Interviewer: The target is a glycosyl transferase family 3 N-terminal domain-containing protein from Gammaproteobacteria.

Target sequence: MQDEDIMTGEMLVETVENQLADGNPIQVKETLMRLMMTGTPREEAIEMIACALSVEVFDVVKNGGSFDLKRYAENLSALPDMPWEFED

Starting nanobody, numbered sequentially along the chain: QGQLVESGGGLVQPGGSLRLSCADAGSTYRTIMMAWYRQAPGKERELVARIWSSGIATYADFVKGRFTISRDNAKSTLYLQMNSLKPEDTAMYYCARLALPDYGLTRYWGQGTRVTVSA

In silico complex, binder last:
Amino acid sequence: MQDEDIMTGEMLVETVENQLADGNPIQVKETLMRLMMTGTPREEAIEMIACALSVEVFDVVKNGGSFDLKRYAENLSALPDMPWEFED
Amino acid sequence: QGQLVESGGGLVQPGGSLRLSCADAGSTYRTIMMAWYRQAPGKERELVARIWSSGIATYADFVKGRFTISRDNAKSTLYLQMNSLKPEDTAMYYCARLALPDYGLTRYWGQGTRVTVSA
């Protein structure tokens, strides 16, 4: 039975694809193009973007926060680095 | 779930080389990134290197070209080639795997392999 409150990896990827289709936020398309131009296959670039998106989803779901576009855009610009990962 | 098993650590003289291996046994989630971390006694765990499935790799600044991360997808094995080892590299080295399971990012850790660099 699926838990409707849990965002799966497939749902994160689908959300990224929806952001691309909507053109919102534009930083997602810009990041995808940059990653592909530097040699990342599209499928993997989408997964990298989903990693950045997951920060926002986790914050909303687990911490009661709200989507932070500025943080999302900053994390997108860092890919393929993931600086948020080092805060341990 | 999957298990990560590191090997290849040991005692080596300064300037020497070691090759660490990490076998990814029993993983059921799609791996998007693997990494090596290290932890010296009394210090925080720190990133050494990471590699994406495409082969794109990034390294911590202290590596300075001495280490190379690589992955053999056919064997599901992660490697860290460590050259020009220094006493400062003495630490427990951990393999990590990042996956996109049902609830966002999940990081899986191995038990570690010890590297000691001393004269």

Designer: All the structures and outcomes here are computed predictions, and none has been checked by experiment.

Interviewer: What does R107N, in the nanobody's CDR3, do?

Designer: It gives a predicted loss. Arg107 lies against the target's Glu85 and forms a salt bridge with it. Asparagine is shorter and neutral, so it probably gives up that attraction, although the mutant has no reliable pose to confirm this.

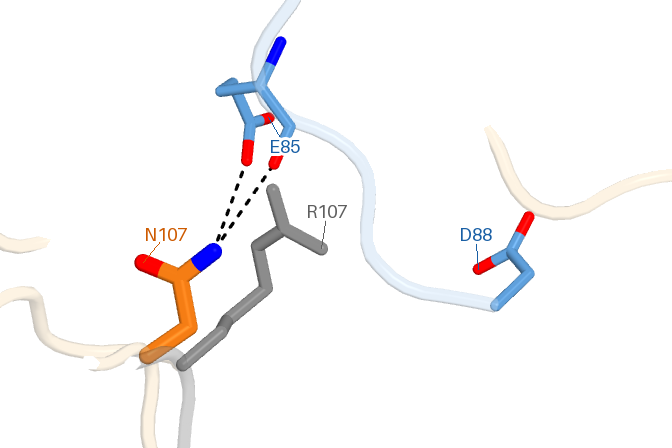
R107N is shown with the old side chain in gray, the new one in orange, and target Glu85 and Asp88 in blue. Only one of the repeated predictions is pictured each time, with dashes for its possible hydrogen bonds; the text follows the consensus of the predictions, so the two can differ.

Interviewer: And D102V, in the same loop?

Designer: That is also a predicted loss. Asp102 only grazes the target's Ile6 and Thr8, and the valine mutant cannot be placed with confidence, so the contacts don't explain the result.

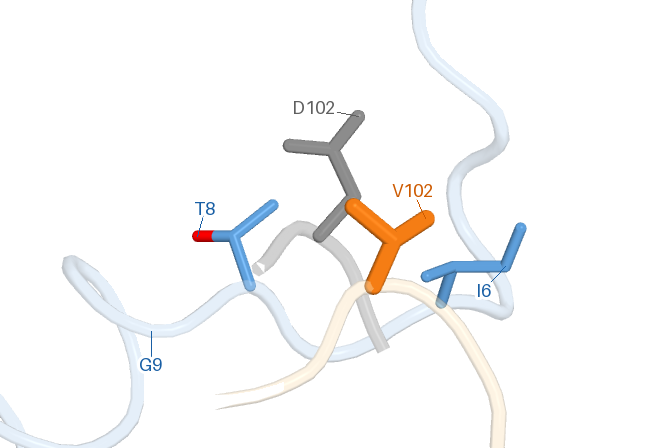
D102V is overlaid on the parent's pose, near target Ile6, Thr8 and Gly9.

Interviewer: What about R107D?

Designer: Again, a predicted loss. The pose is uncertain, but aspartate puts a negative charge where arginine pairs with the target's Glu85. Both replacements tried here remove the positive charge, which suggests that it matters.

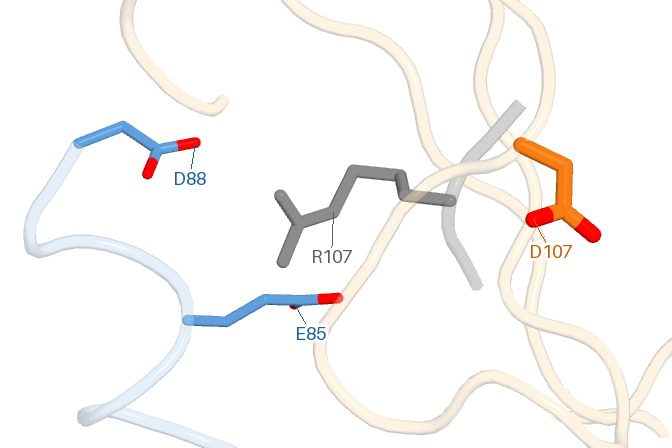
R107D is overlaid on the parent's pose beside target Glu85 and Asp88.

Interviewer: How does I56T, in CDR2, fare?

Designer: It comes out as a predicted loss. Ile56 rests against the target's Thr40 and Pro80. The smaller, more polar threonine may cover that patch less well, though its own contacts are unresolved.

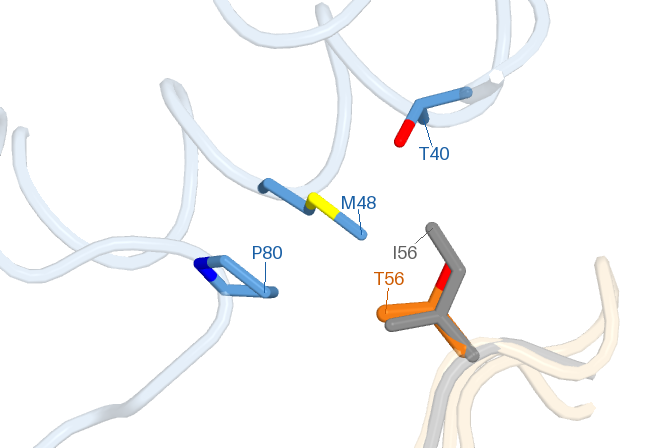
I56T appears with target Thr40, Met48 and Pro80.

Interviewer: And nearby, S54R?

Designer: The result is a predicted loss. Ser54 hydrogen-bonds to the target's Glu44 through both backbone and side chain. Arginine's charge would suit a glutamate, but a small hydroxyl may fit this spot better. There is no dependable mutant pose to check that against.

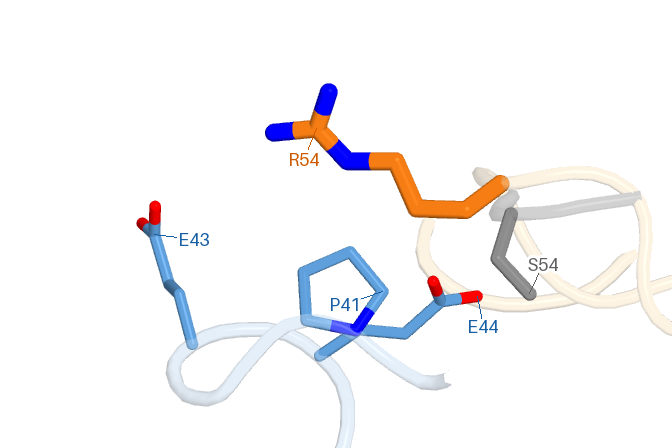
S54R is shown beside target Pro41, Glu43 and Glu44.

Interviewer: What happens with I32S in CDR1 and R50V in CDR2 together?

Designer: The pair brings a predicted loss. Ile32 sits against the target's Glu47, while Arg50 forms salt bridges with target Asp81 and Glu85. Serine offers less packing surface and valine has no charge, so either could be responsible. The mutant's placement is uncertain.

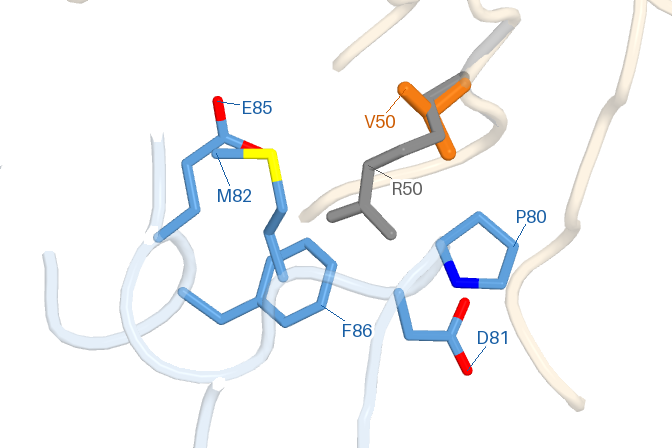
R50V is overlaid on the parent's pose, with target Asp81, Met82 and Glu85 among its neighbours.

Interviewer: What does P101T do in CDR3?

Designer: It produces a large predicted gain and becomes the parent sequence. Threonine keeps proline's backbone-to-backbone hydrogen bond with the target's Gly9, and the binder's Ser54 adds packing against target Pro41. Removing proline's ring may let the loop settle more comfortably, but the contacts alone hardly explain so large an effect.

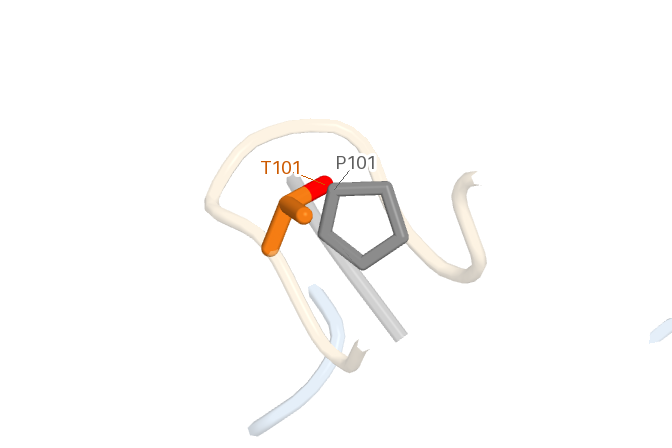
P101T is shown with no target residue close enough to draw.

Interviewer: And Y103L on that background?

Designer: The prediction is essentially unchanged, so the parent sequence keeps tyrosine. Tyr103 only brushes the target's Met7 here, and leucine brushes target Ile6 and Met7. Neither side chain seems to contribute much.

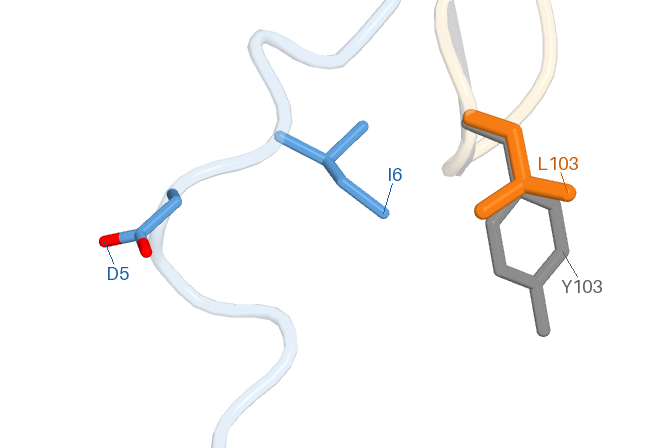
Y103L appears beside target Asp5 and Ile6.

Interviewer: What about R30N, in CDR1?

Designer: It leads to a predicted loss. Arg30 forms a salt bridge with the target's Glu47, whereas asparagine merely skims target Met7 and Thr8, with the nanobody in a different pose. The positive charge may help orient the binder on this acidic helix.

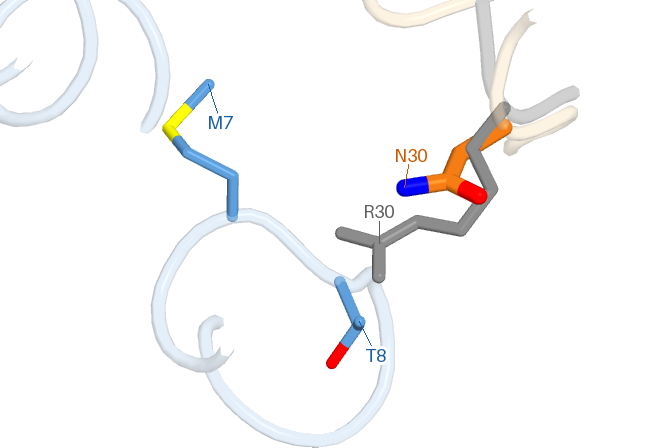
R30N is shown near target Met7 and Thr8, with the old binder overlaid on the new pose.

Interviewer: Suppose M33L in CDR1 is combined with S53R in CDR2?

Designer: That yields a predicted gain, and both mutations enter the parent sequence. Leu33, like methionine, has only glancing contact with the target's Met82. Arg53 keeps the backbone hydrogen bond to target Glu44 and adds a salt bridge with target Glu47, while the binder's Gly104 loses its backbone bond to target Met7. The new charge pair is a plausible cause, but neither mutation is seen alone.

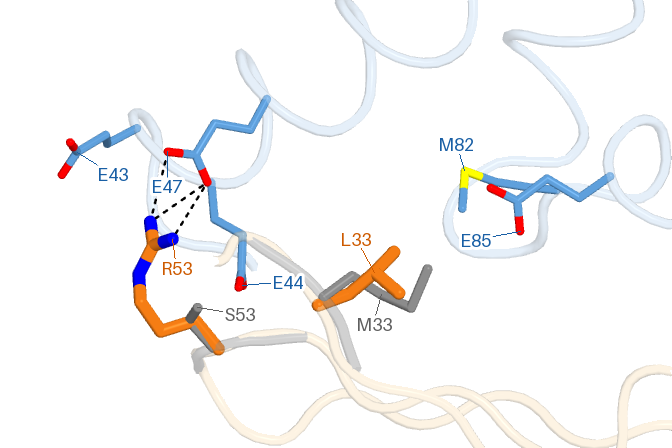
S53R and M33L appear with target Glu43, Glu44, Glu47, Met82 and Glu85.

Interviewer: How do T101N and L105D, both in CDR3, turn out?

Designer: They cause a large predicted loss. Asn101 lies against the target's Thr8 instead of making threonine's backbone bond to target Gly9. Leu105 packs against target Cys51, but aspartate finds no stable partner. The binder's Leu33 does move into firmer contact with target Met82. The missing bond and a charge beside a nonpolar patch could both be costly.

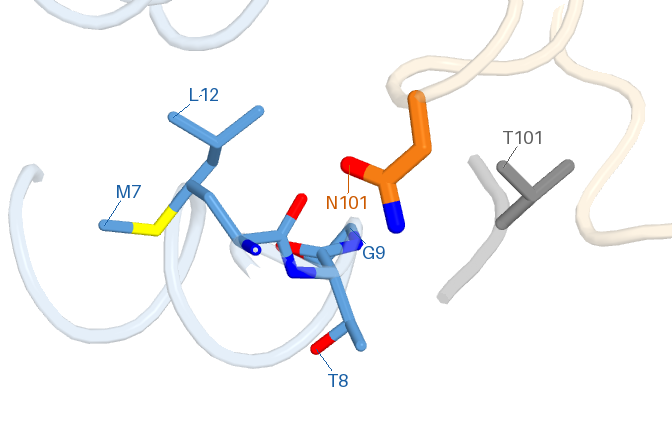
T101N is shown near target Met7, Thr8, Gly9 and Leu12, with the old binder overlaid on the new pose.

Interviewer: And L98K alone, earlier in CDR3?

Designer: The predicted loss is large. Leu98 only lightly contacts the target's Cys51, Met82 and Glu85, and lysine holds no lasting contact. The pose shifts: the binder's Trp52 loses its packing on target Cys51 and its hydrogen bond to target Pro80, and binder Thr58 leaves target Asp81. New packing by the binder's Leu100 and Leu105 apparently cannot compensate. Leu98 may help position its neighbours.

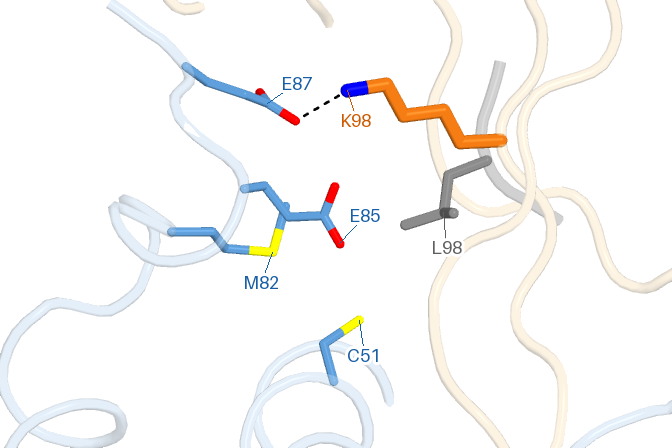
L98K appears with target Cys51, Met82, Glu85 and Glu87.

Interviewer: What comes of I32P with L105V?

Designer: A large predicted loss follows. Pro32 still meets the target's Glu47, but Val105 rests on target Ser54 rather than Cys51. The binder's Arg30 gains a salt bridge with target Glu10, while its Trp52, Ser54 and Ile56 lose packing against target Glu44, Pro41 and Thr40, respectively. Proline might distort CDR1, or the shorter valine might seat the binder differently.

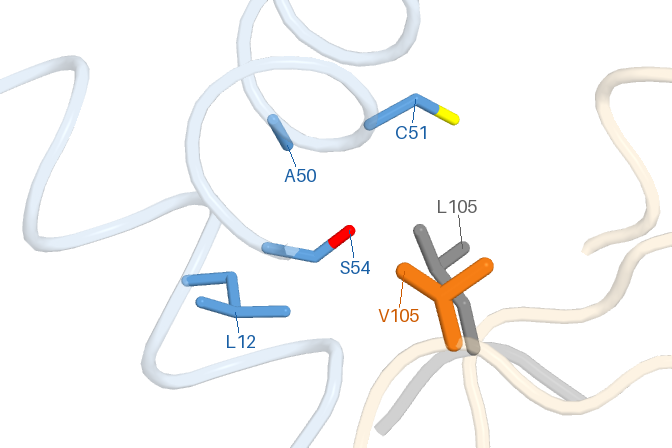
L105V is shown with target Leu12, Ala50, Cys51 and Ser54.

Interviewer: And R50I with L105I?

Designer: This mutant shows a large predicted loss too. Arg50 pairs with the target's Asp81 and Glu85, hydrogen-bonds to the backbone of target Met82, and packs against those last two residues. Isoleucine retains only a faint touch on Met82. Since Ile105 keeps leucine's contact with target Cys51, removing arginine looks the likelier cause, though the two effects aren't separated.

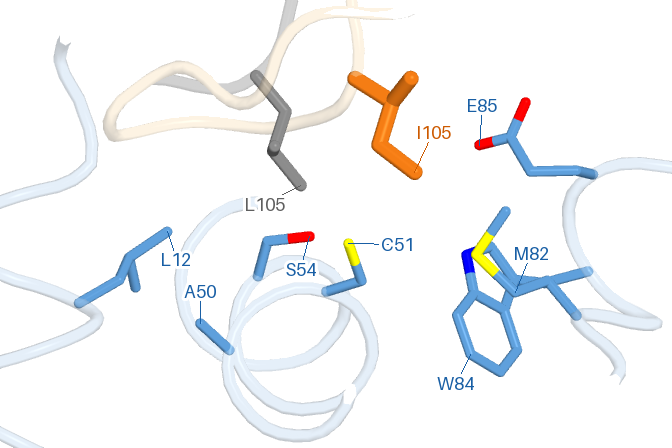
L105I appears among target residues including Leu12, Cys51, Ser54 and Met82.

Interviewer: What if S54R is paired with L100S, in CDR3?

Designer: Together they give a large predicted loss. Arg54 keeps the contact with target Pro41 and the backbone bond to target Glu44, but trades serine's side-chain hydrogen bond for packing against that glutamate. Leu100 covers the target's Gly9, whereas serine scarcely reaches target Gly9 and Glu10. Either change could hurt, despite new packing between binder Leu105 and target Leu12.

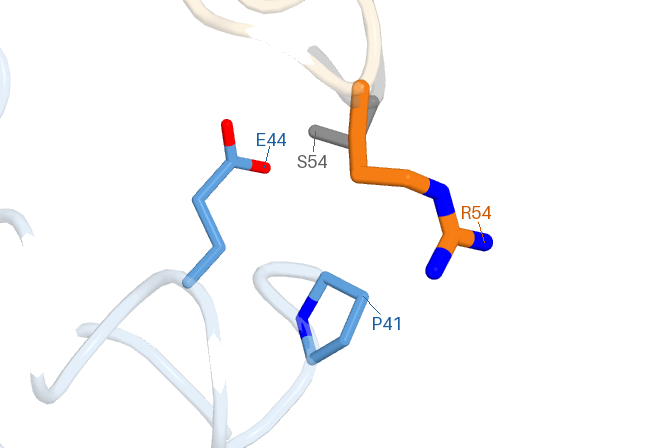
S54R is shown next to target Pro41 and Glu44.

Interviewer: How about R30Y together with T58V, in CDR2?

Designer: Here, too, the predicted loss is large. Arg30 forms salt bridges with the target's Glu43 and Glu47, while tyrosine just grazes target Glu10. Val58 keeps threonine's packing on target Asp81 but not on Pro80. Losing the charge fits the R30N result, although valine may contribute.

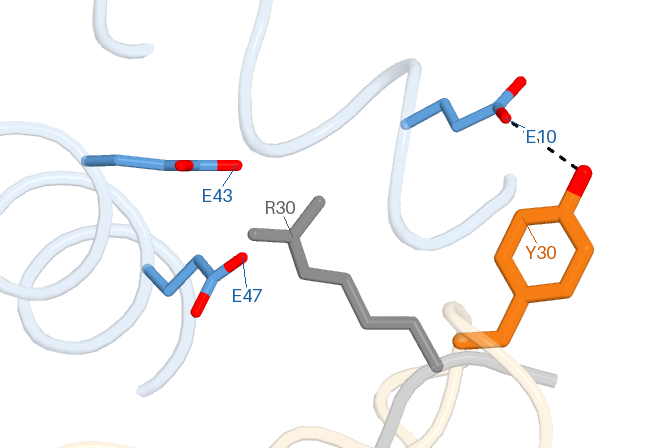
R30Y appears with target Glu10, Glu43 and Glu47.

Interviewer: And R30K?

Designer: It delivers a predicted gain and is carried forward. Lysine keeps the salt bridges to the target's Glu43 and Glu47, without arginine's packing on Glu43. Elsewhere, the binder's Tyr37, Leu98 and Leu105 gain packing against target Glu85, Phe86 and Leu12, respectively. Binder Leu47 leaves target Phe86, and binder Arg50 loses its bridge to target Asp81. Lysine may preserve the attraction while letting the interface settle differently.

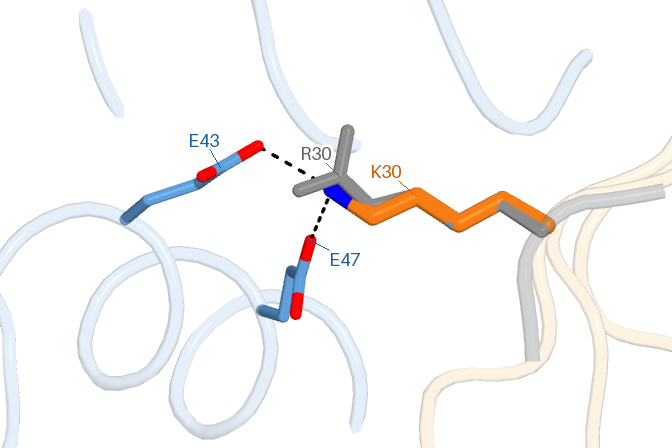
R30K is shown beside target Glu43 and Glu47.

Interviewer: Which sequence ranks highest overall?

Designer: The one carrying R30K, M33L, S53R and P101T, which shows a large predicted gain over the start and a confidently modelled interface.

Its sequence is: QGQLVESGGGLVQPGGSLRLSCADAGSTYKTILMAWYRQAPGKERELVARIWRSGIATYADFVKGRFTISRDNAKSTLYLQMNSLKPEDTAMYYCARLALTDYGLTRYWGQGTRVTVSA

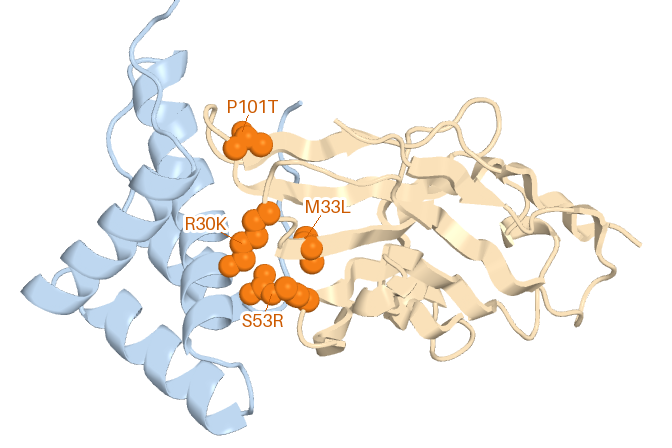
The whole complex is shown with the target in pale blue, the binder in pale orange, and side chains that differ from the start as orange spheres.

Interviewer: So what does this target want from a binder?

Designer: The predictions favor positive charges facing two acidic regions. The binder's Lys30 and Arg53 meet the target helix bearing Glu43 and Glu47, with lysine preferred over arginine at position 30. The binder's Arg50 and Arg107 engage the target loop bearing Glu85 and Asp88, supported by hydrogen bonds from framework Tyr37 and Trp109.

They also favor substantial nonpolar side chains: Trp52 against target Met48, Cys51 and Met82, Ile56 against target Thr40 and Pro80, Leu98 against target Phe86, and Leu105 against target Leu12, Cys51 and Phe86. A small serine suits binder position 54, beside target Glu44. Threonine is preferred over proline at binder position 101, where CDR3 bonds to the target's backbone, while binder position 103 accepts tyrosine or leucine.

The changes to avoid, on these predictions, are removing the binder's positive charge at 30 or 107, putting lysine at 98 or arginine at 54, and replacing Ile56 with threonine or Asp102 with valine. Paired mutations also argue, less directly, for keeping its Ile32, Arg50, Thr58, Leu100 and Leu105. Even on this acidic target, a positive charge appears to help only where it fits and can reach a partner.